Interviewer: A glutamate on a loop marks this site on glutaredoxin, a small redox protein, here from Methanoplanus. The binder is a nanobody, numbered sequentially along its chain.

The target sequence is MGENLNIVVYTLEICPNCEILKTFIKANGFEYSELDLSDPVNMTELRLNNVFVREAPVLQVGDTFLTSSEIFKEGSVNADTVLPLIKGD

The starting nanobody is DVQLVESGGGLVQAGGSLRLSCAASGFTFDNSQLYWGRQAPGKGREWVSGIIIVFDIIAYASSVKGRFTISRDNAKNTLYLQMNNLKPEDTALYYCVKKEYPRDGSGYTRNKYYYWGQGTQVTVSS

The predicted pose of the binder on its target:
Amino acid sequence: MGENLNIVVYTLEICPNCEILKTFIKANGFEYSELDLSDPVNMTELRLNNVFVREAPVLQVGDTFLTSSEIFKEGSVNADTVLPLIKGD
Amino acid sequence: DVQLVESGGGLVQAGGSLRLSCAASGFTFDNSQLYWGRQAPGKGREWVSGIIIVFDIIAYASSVKGRFTISRDNAKNTLYLQMNNLKPEDTALYYCVKKEYPRDGSGYTRNKYYYWGQGTQVTVSS
């Protein structure tokens, strides 16, 4: 019985950082679902989880959410924060 | 009915500047999702810049970031694109675009749709 890691990336049509994050996740051997950040239903769900978005992307793994300021450090993915999360640590 | 009317295109020398305008009507401007797209001759359409007014989110394609500035005037229902340091590669028909999630009257549908204007031609000579 495998562990169910639900990785979701909230993106926009124009989002260079979304491409960086998606590439990072795939390069580390993980799959993800993609949701449109600009869809009012998705933004409402994020706000109900106390996620207040200022830019794309937003990363969700299970019940944990990271905003762009938490995902990125100096223009690249903060692997010390993101990698343990997507690995299930 | 949604209407998007672009203006401000023209012929300009490389390194020059232009400001595009998009006069919008037929929808609530203040909480809309608006974009600039473009299509160069013989190429597909590409996104240039976007603004999601309700979330105060602005985005740029990497090819134009630092040179182009999207803005709006909510009182005039007008979207702008300030284009600086223009290059021949920027030559294209520029479109004002509205993104919408229409509903079918049942409260059921999440399909997105794009309304495109007629476009305004920008030509950058070297």
């Amino acid at each position: 019985m495998g562990e169910n890691l639900n990785i979701v990336v909230y993106t926009l049509e124009i989002c260079p950082n979304c491409e960086i994050l998606k590439t990072f996740i795939k390069a580390n051997g993980f799959e993800y679902s993609e949701l449109d950040l600009s869809d009012p239903v998705n933004m409402t769900e994020l706000r109900l989880n106390n996620v207040f978005v200022r830019e794309a992307p937003v990363l969700q793994v299970g019940d944990t959410f990271l905003t762009s300021s938490e995902i990125f450090k100096e223009g690249s993915v903060n692997a010390d924060t993101v990698l343990p999360l997507i690995k299930g640590d | 009915d949604v209407q998007l009317v672009e203006s401000g295109g023209g012929l300009v020398q490389a390194g020059g500047s232009l400001r595009l305008s998009c006069a919008a009507s037929g929808f609530t401007f203040d909480n809309s999702q608006l974009y600039w797209g473009r299509q160069a001759p013989g190429k597909g359409r590409e996104w240039v810049s976007g603004i999601i007014i309700v979330f105060d989110i602005i985005a740029y394609a990497s090819s134009v970031k630092g040179r182009f500035t999207i803005s709006r005037d909510n009182a005039k229902n007008t979207l702008y694109l300030q284009m600086n340091n223009l290059k021949p590669e920027d030559t294209a028909l520029y479109y004002c675009v509205k993104k919408e999630y229409p509903r079918d009257g049942s409260g059921y549908t999440r399909n997105k749709y794009y309304y495109w204007g007629q476009g305004t031609q920008v030509t950058v000579s070297s």

How do they meet?

Designer: Every structure and binding effect here is computed, and none is measured. That glutamate is the target's Glu13. Together with nearby Asp36, it forms salt bridges with the binder's Lys99 and Lys112. The target also offers greasy side chains, including Leu12 and Ile14. Each variant is compared with the reference, the best design so far.

Interviewer: What does Y35R/K99R/K112R do?

Designer: It is predicted to impair binding severely. The binder's Tyr35, in CDR1, hydrogen-bonds to target Glu13 and rests against Ile14, while both lysines reach the acids from CDR3. With three arginines, no reliable complex emerges. Their charge suits the site, but their bulk may not.

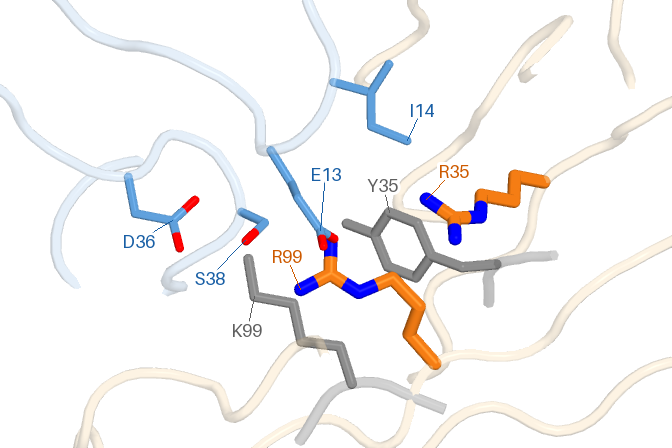
K99R and Y35R near target Glu13, Ile14, Asp36 and Ser38, with old side chains gray, new ones orange and target residues blue. These views use one predicted model apiece and draw its polar contacts as dashes; the description keeps to bonds found in a majority of the models.

Interviewer: And K112E alone?

Designer: Predicted affinity falls sharply, and the binding arrangement becomes uncertain. A positive group that bridges target Glu13 and Asp36 turns negative, so attraction probably gives way to repulsion.

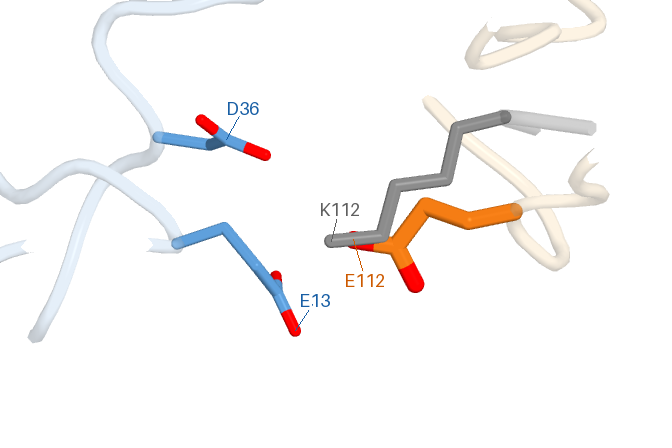
K112E beside target Glu13 and Asp36.

Interviewer: How does I52D/F55L/R110S fare?

Designer: It is predicted to be very harmful. In the binder's CDR2, Ile52 touches target Ser38 and Phe55 touches Met43, while Arg110 in CDR3 pairs with target Asp39. The variant has no dependable placement. Adding an acid, shrinking a hydrophobic group and removing a salt bridge could each contribute.

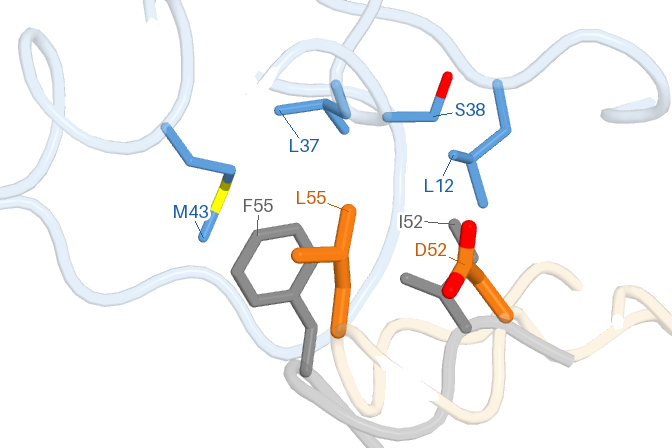
F55L and I52D with target Leu12, Leu37, Ser38 and Met43.

Interviewer: What about Y35R/A59Y/K99R?

Designer: The modelled interface deteriorates badly, leaving no trustworthy pose. Binder Lys112 stays this time, so its replacement cannot explain both arginine-rich results. The binder's small Ala59, in CDR2, lies against target Ile14, where tyrosine might not fit, though the two arginines are equally suspect.

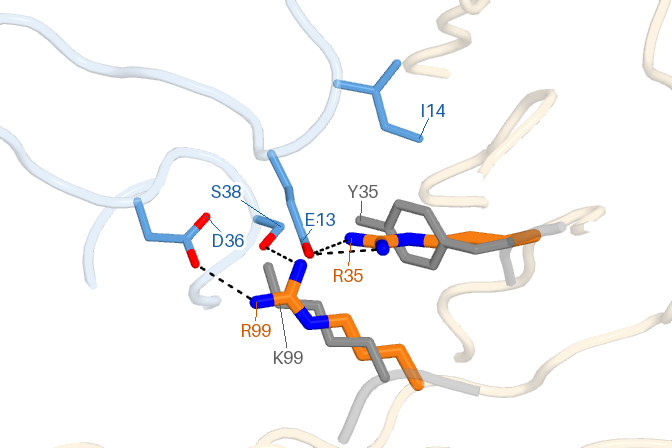
K99R and Y35R with target Glu13, Ile14, Asp36 and Ser38.

Interviewer: And F55Q/A59L/Y101I?

Designer: Predicted affinity drops a long way. The binder's Tyr101, in CDR3, hydrogen-bonds to target Asp36 and lies across Asp39 and Pro40. This variant removes that ring and the one at binder position 55, while enlarging position 59. It finds no convincing pose, perhaps through both lost packing and crowding.

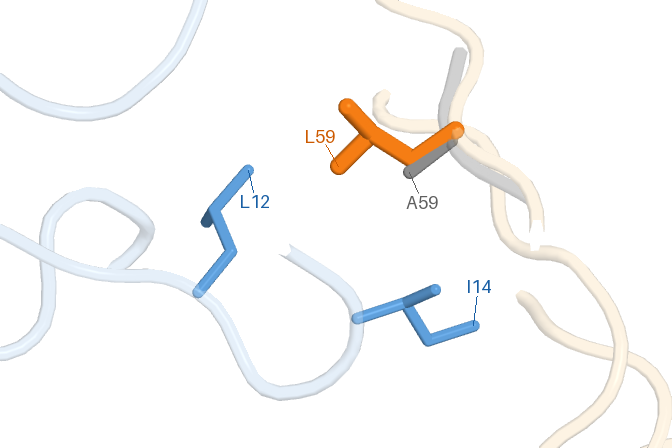
A59L near target Leu12 and Ile14, with the variant laid onto the reference pose.

Interviewer: What happens with Y35D/I57M/Y101F?

Designer: It is predicted to impair binding greatly. Aspartate replaces the binder's hydrogen-bond donor to Glu13, potentially setting acid against acid. Methionine replaces CDR2's Ile57, which touches target Arg54, and binder position 101 loses its hydroxyl. With no credible complex, I cannot separate their effects.

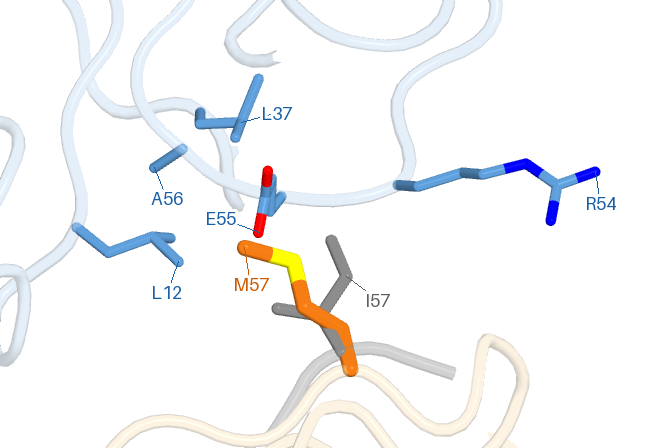
I57M near target Leu12, Leu37, Arg54 and Glu55, with the variant overlaid on the reference pose.

Interviewer: And Y101F by itself?

Designer: The modelled interface improves, and this becomes the reference. Phenylalanine gives up the hydrogen bond but packs against target Asp36, Ser38, Asp39 and Pro40, and binder Tyr114 gains packing against Glu13. That stretch appears to suit a plain ring, which also points to the other two mutations in the previous variant.

Other contacts shift too. Binder Ile52 now meets target Leu12, binder Phe55 lies in a patch beside it, and binder Arg110 reaches target Val41, Asn42 and Glu45.

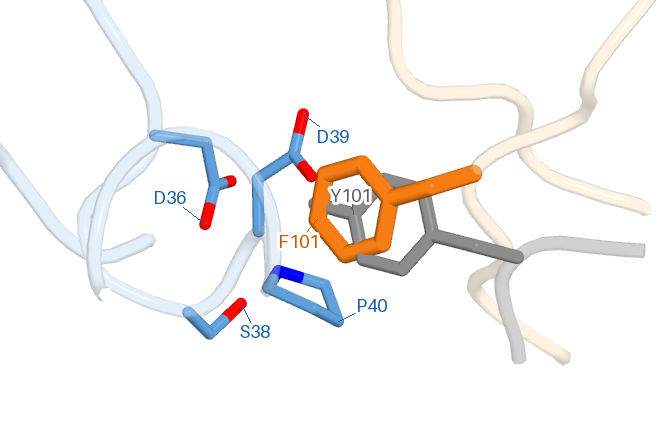
Y101F against target Asp36, Ser38, Asp39 and Pro40.

Interviewer: With Phe101 in place, what does F55L do?

Designer: It is predicted to be highly harmful. The binder's Phe55 contacts target Leu12, Leu37, Val53, Arg54 and Glu55, whereas the leucine variant cannot be placed with confidence. Since this is the only change, greasiness alone seems insufficient. The patch probably needs a broad, flat ring.

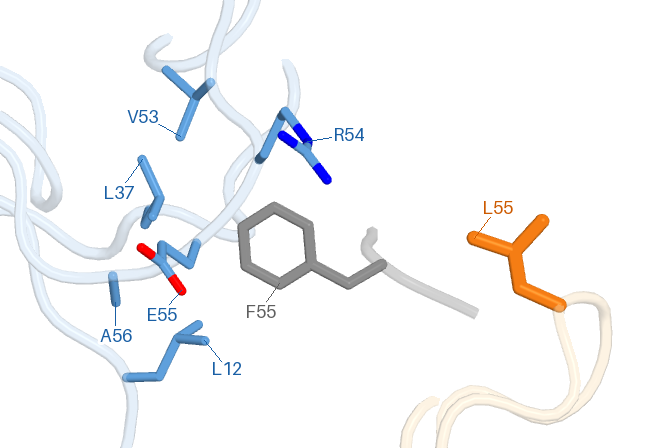
F55L among target Leu12, Leu37, Val53, Arg54 and Glu55, with the variant laid onto the reference pose.

Interviewer: How about F101L/R110Y/K112R?

Designer: Predicted affinity falls steeply, with no reliable pose. In CDR3, the ring over target Pro40 goes, as does the salt bridge to Glu45, and a bulkier cation replaces the lysine at Glu13 and Asp36. Any of these could be responsible.

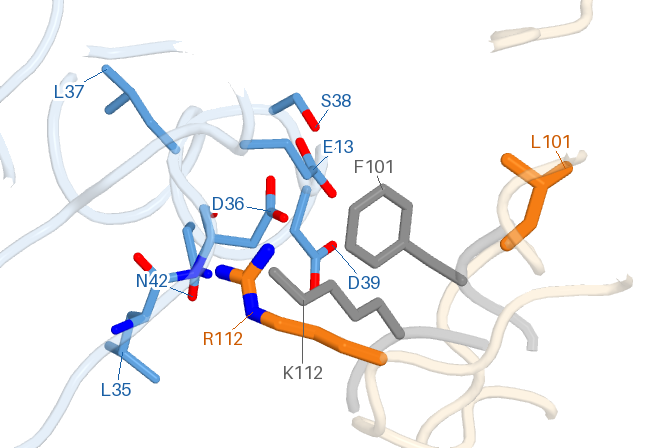
F101L and K112R near target Glu13, Asp36, Ser38 and Asp39, with the variant overlaid on the reference pose.

Interviewer: And I52R/F101G?

Designer: The modelled interface deteriorates drastically, and the binder's position is unresolved. Arginine brings charge where isoleucine meets the target's nonpolar Leu12. Glycine removes the whole side chain covering target Asp36 to Pro40 and may loosen CDR3 as well.

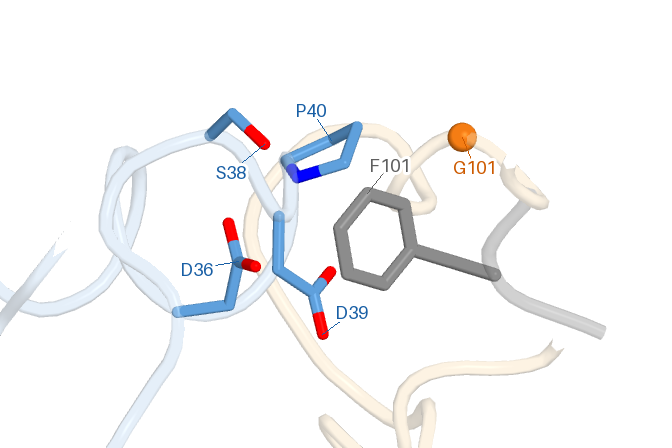
F101G by target Asp36, Ser38, Asp39 and Pro40, with the variant laid onto the reference pose.

Interviewer: What comes of K99N/K112R?

Designer: The pair is predicted to be very harmful, and yields no dependable complex. Binder Lys99 bridges both target acids and hydrogen-bonds to Ser38. Asparagine is shorter and neutral, so it cannot form those salt bridges. Arginine at binder position 112 evidently does not compensate, although its own cost is unknown.

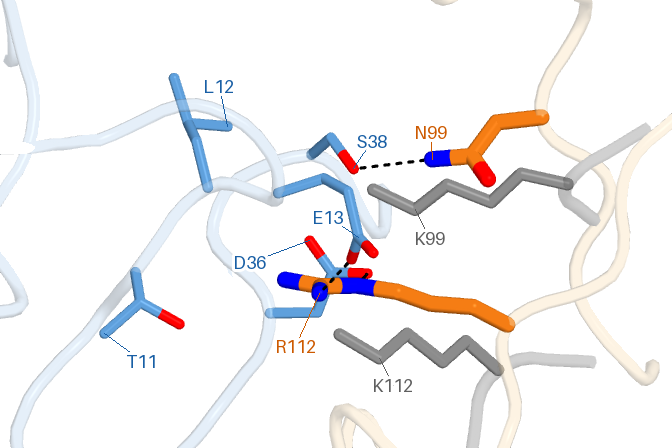
K112R and K99N with target Leu12, Glu13, Asp36 and Ser38.

Interviewer: And Y35G/F55M?

Designer: It is predicted to impair binding heavily. Glycine makes no lasting contact, forfeiting the tyrosine's hold on target Glu13 and Ile14. Methionine reaches target Met43 and Val53, but of the patch that phenylalanine covers it keeps only Val53. Both losses plausibly matter.

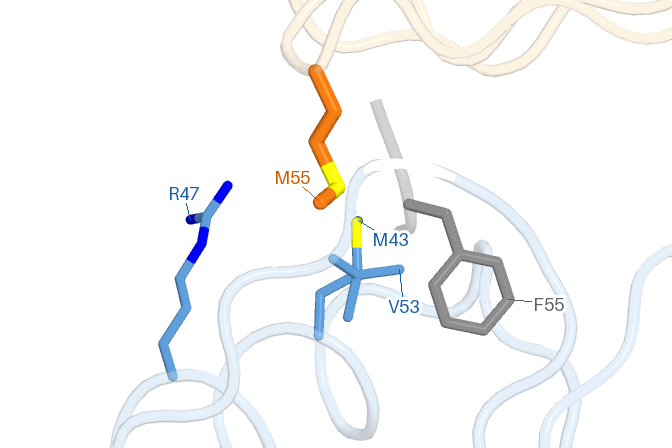
F55M near target Met43, Arg47 and Val53, with the old binder laid onto the new pose.

Interviewer: What does I52L/I57Y do?

Designer: Predicted affinity rises, so both mutations join the reference. Binder Leu52 keeps the contact with target Leu12. Binder Ile57 has no consistent partner in the Y101F design, whereas tyrosine leans on Leu12 and hydrogen-bonds to the backbone of target Ile14. That combination of ring and hydroxyl is the likelier source of the gain, though the two mutations arrive together.

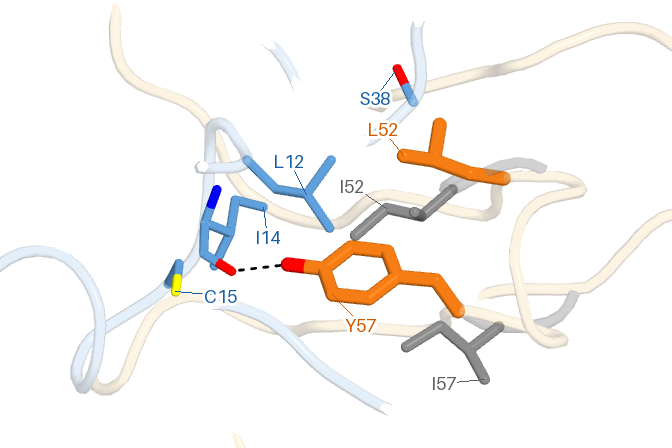
I57Y and I52L with target Leu12, Ile14, Cys15 and Ser38.

Interviewer: What about R110S/K112E?

Designer: The modelled interface deteriorates greatly. Serine drops the hydrogen bond to target Asn42, by now the arginine's only contact. Glutamate loses both salt bridges and sits close to the like-charged Asp36, while binder Tyr114 stops packing against Glu13. This fits the repulsion inferred for K112E alone.

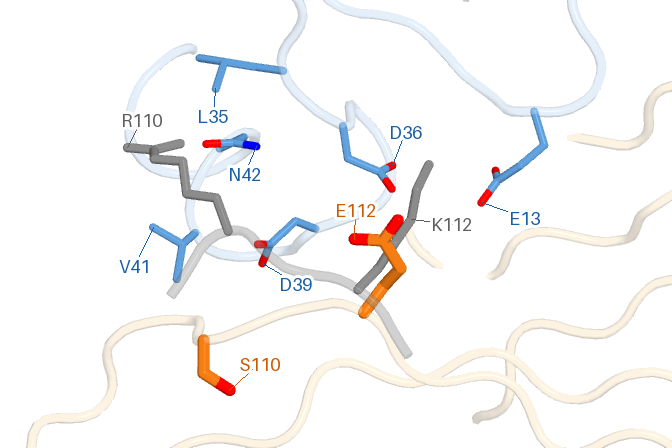
K112E and R110S near target Glu13, Asp36, Asp39 and Asn42.

Interviewer: And R103Y/R110S?

Designer: It is predicted to be harmful. The binder's Arg103, in CDR3, forms a salt bridge with target Asp39 in the reference, and neither replacement holds a steady contact. Binder Gln33 gains a hydrogen bond to Ser38, and binder Phe55 trades target Glu55 for Leu12, but these apparently do not offset losing two cations near an acidic surface.

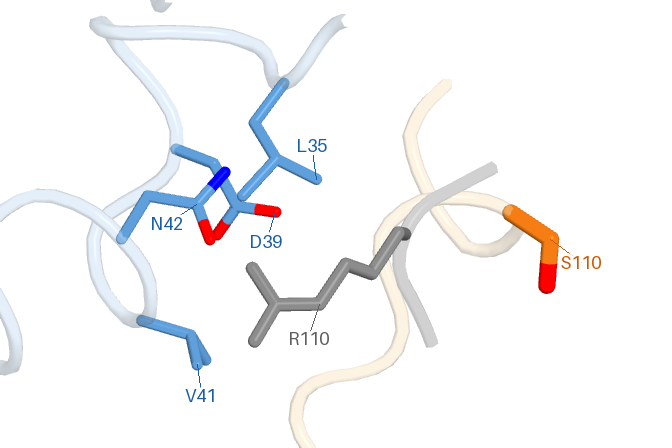
R110S near target Leu35, Asp39, Val41 and Asn42.

Interviewer: How does I53P/V54I/R110S fare?

Designer: It is predicted to be helpful, and all three mutations carry forward. In CDR2, the larger Ile54 keeps valine's contact with target Ser38 and adds Leu12. Binder position 53 has no steady contact either way, though proline might stiffen the loop. Binder Gln33 gains a hydrogen bond to Ser38.

No single mutation can take the credit. Still, the bond to target Asn42 is lost here too, so it looks dispensable, which makes R103Y the likelier problem in the previous variant.

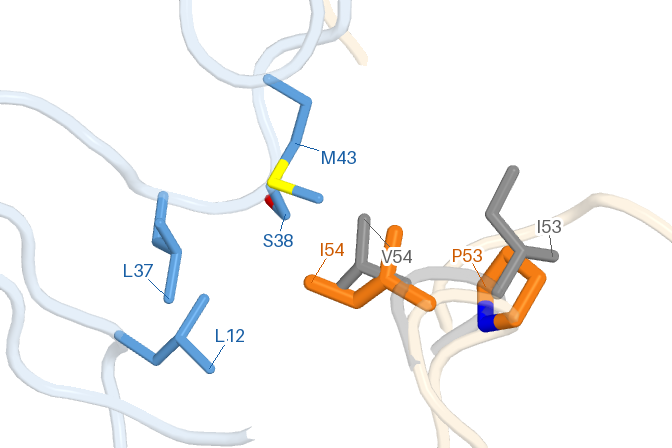
V54I and I53P with target Leu12, Leu37, Ser38 and Met43.

Interviewer: And Y57I/G105R?

Designer: Predicted affinity falls, and the reference stands. Isoleucine only grazes target Leu12, Arg54 and Glu55, and has no hydroxyl for the Ile14 backbone. Binder Ile54 loses Ser38, while binder Phe55 picks it up but leaves target Val53 and Arg54. Position 105, in CDR3, makes no stable contact as glycine or arginine, so the tyrosine's removal is the more probable cause.

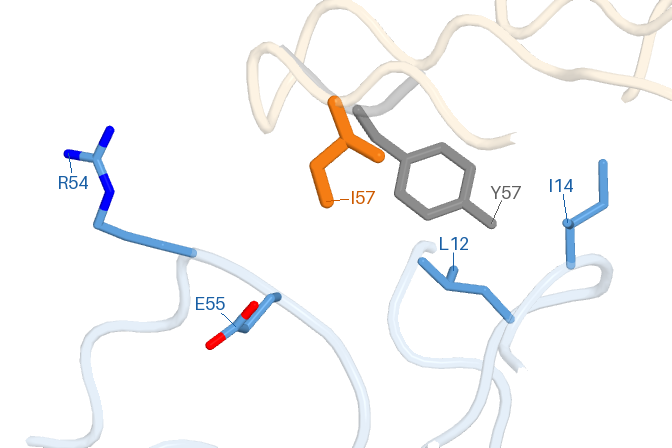
Y57I beside target Leu12, Ile14, Arg54 and Glu55.

Interviewer: Which design comes out best overall?

Designer: The one carrying I52L/I53P/V54I/I57Y/Y101F/R110S. It is predicted to bind far better than the start, and its modelled interface is confident, although real binding remains unknown.

Its sequence is DVQLVESGGGLVQAGGSLRLSCAASGFTFDNSQLYWGRQAPGKGREWVSGILPIFDYIAYASSVKGRFTISRDNAKNTLYLQMNNLKPEDTALYYCVKKEFPRDGSGYTSNKYYYWGQGTQVTVSS

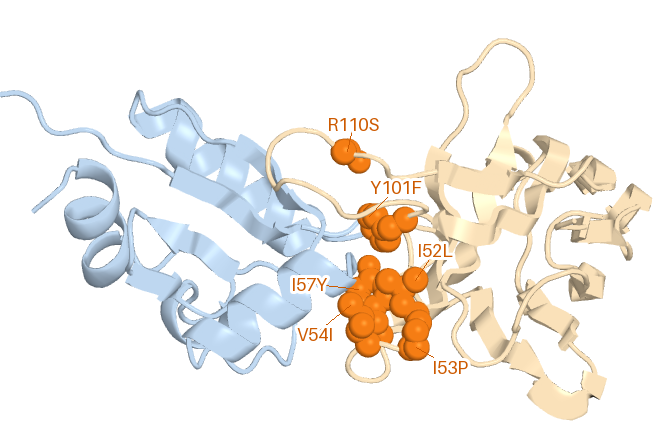
The whole final complex, with the target pale blue, the binder pale orange and side chains that differ from the start as orange spheres.

Interviewer: So what does this target want from a binder?

Designer: The predictions favor lysines at binder positions 99 and 112 against target Glu13 and Asp36, with Tyr35 and Tyr114 also hydrogen-bonding to Glu13 and Gln33 to Ser38. Around this polar core they favor close packing. Binder Phe101 covers target Asp36 to Pro40, and binder Phe55 covers target Leu37, Val53, Arg54 and Glu55. The binder's Leu52, Ile54 and Tyr57 gather on Leu12, with the tyrosine also bonding to the Ile14 backbone, while its framework Trp47 and small Ala59 meet Ile14.

They most clearly disfavor an acid at binder position 112 and leucine in place of the ring at 55. On weaker evidence, from combined mutations, they argue against swapping the lysines for arginine, putting charge at 52, enlarging 59, removing Arg103, or giving up the rings at 35, 57 and 101.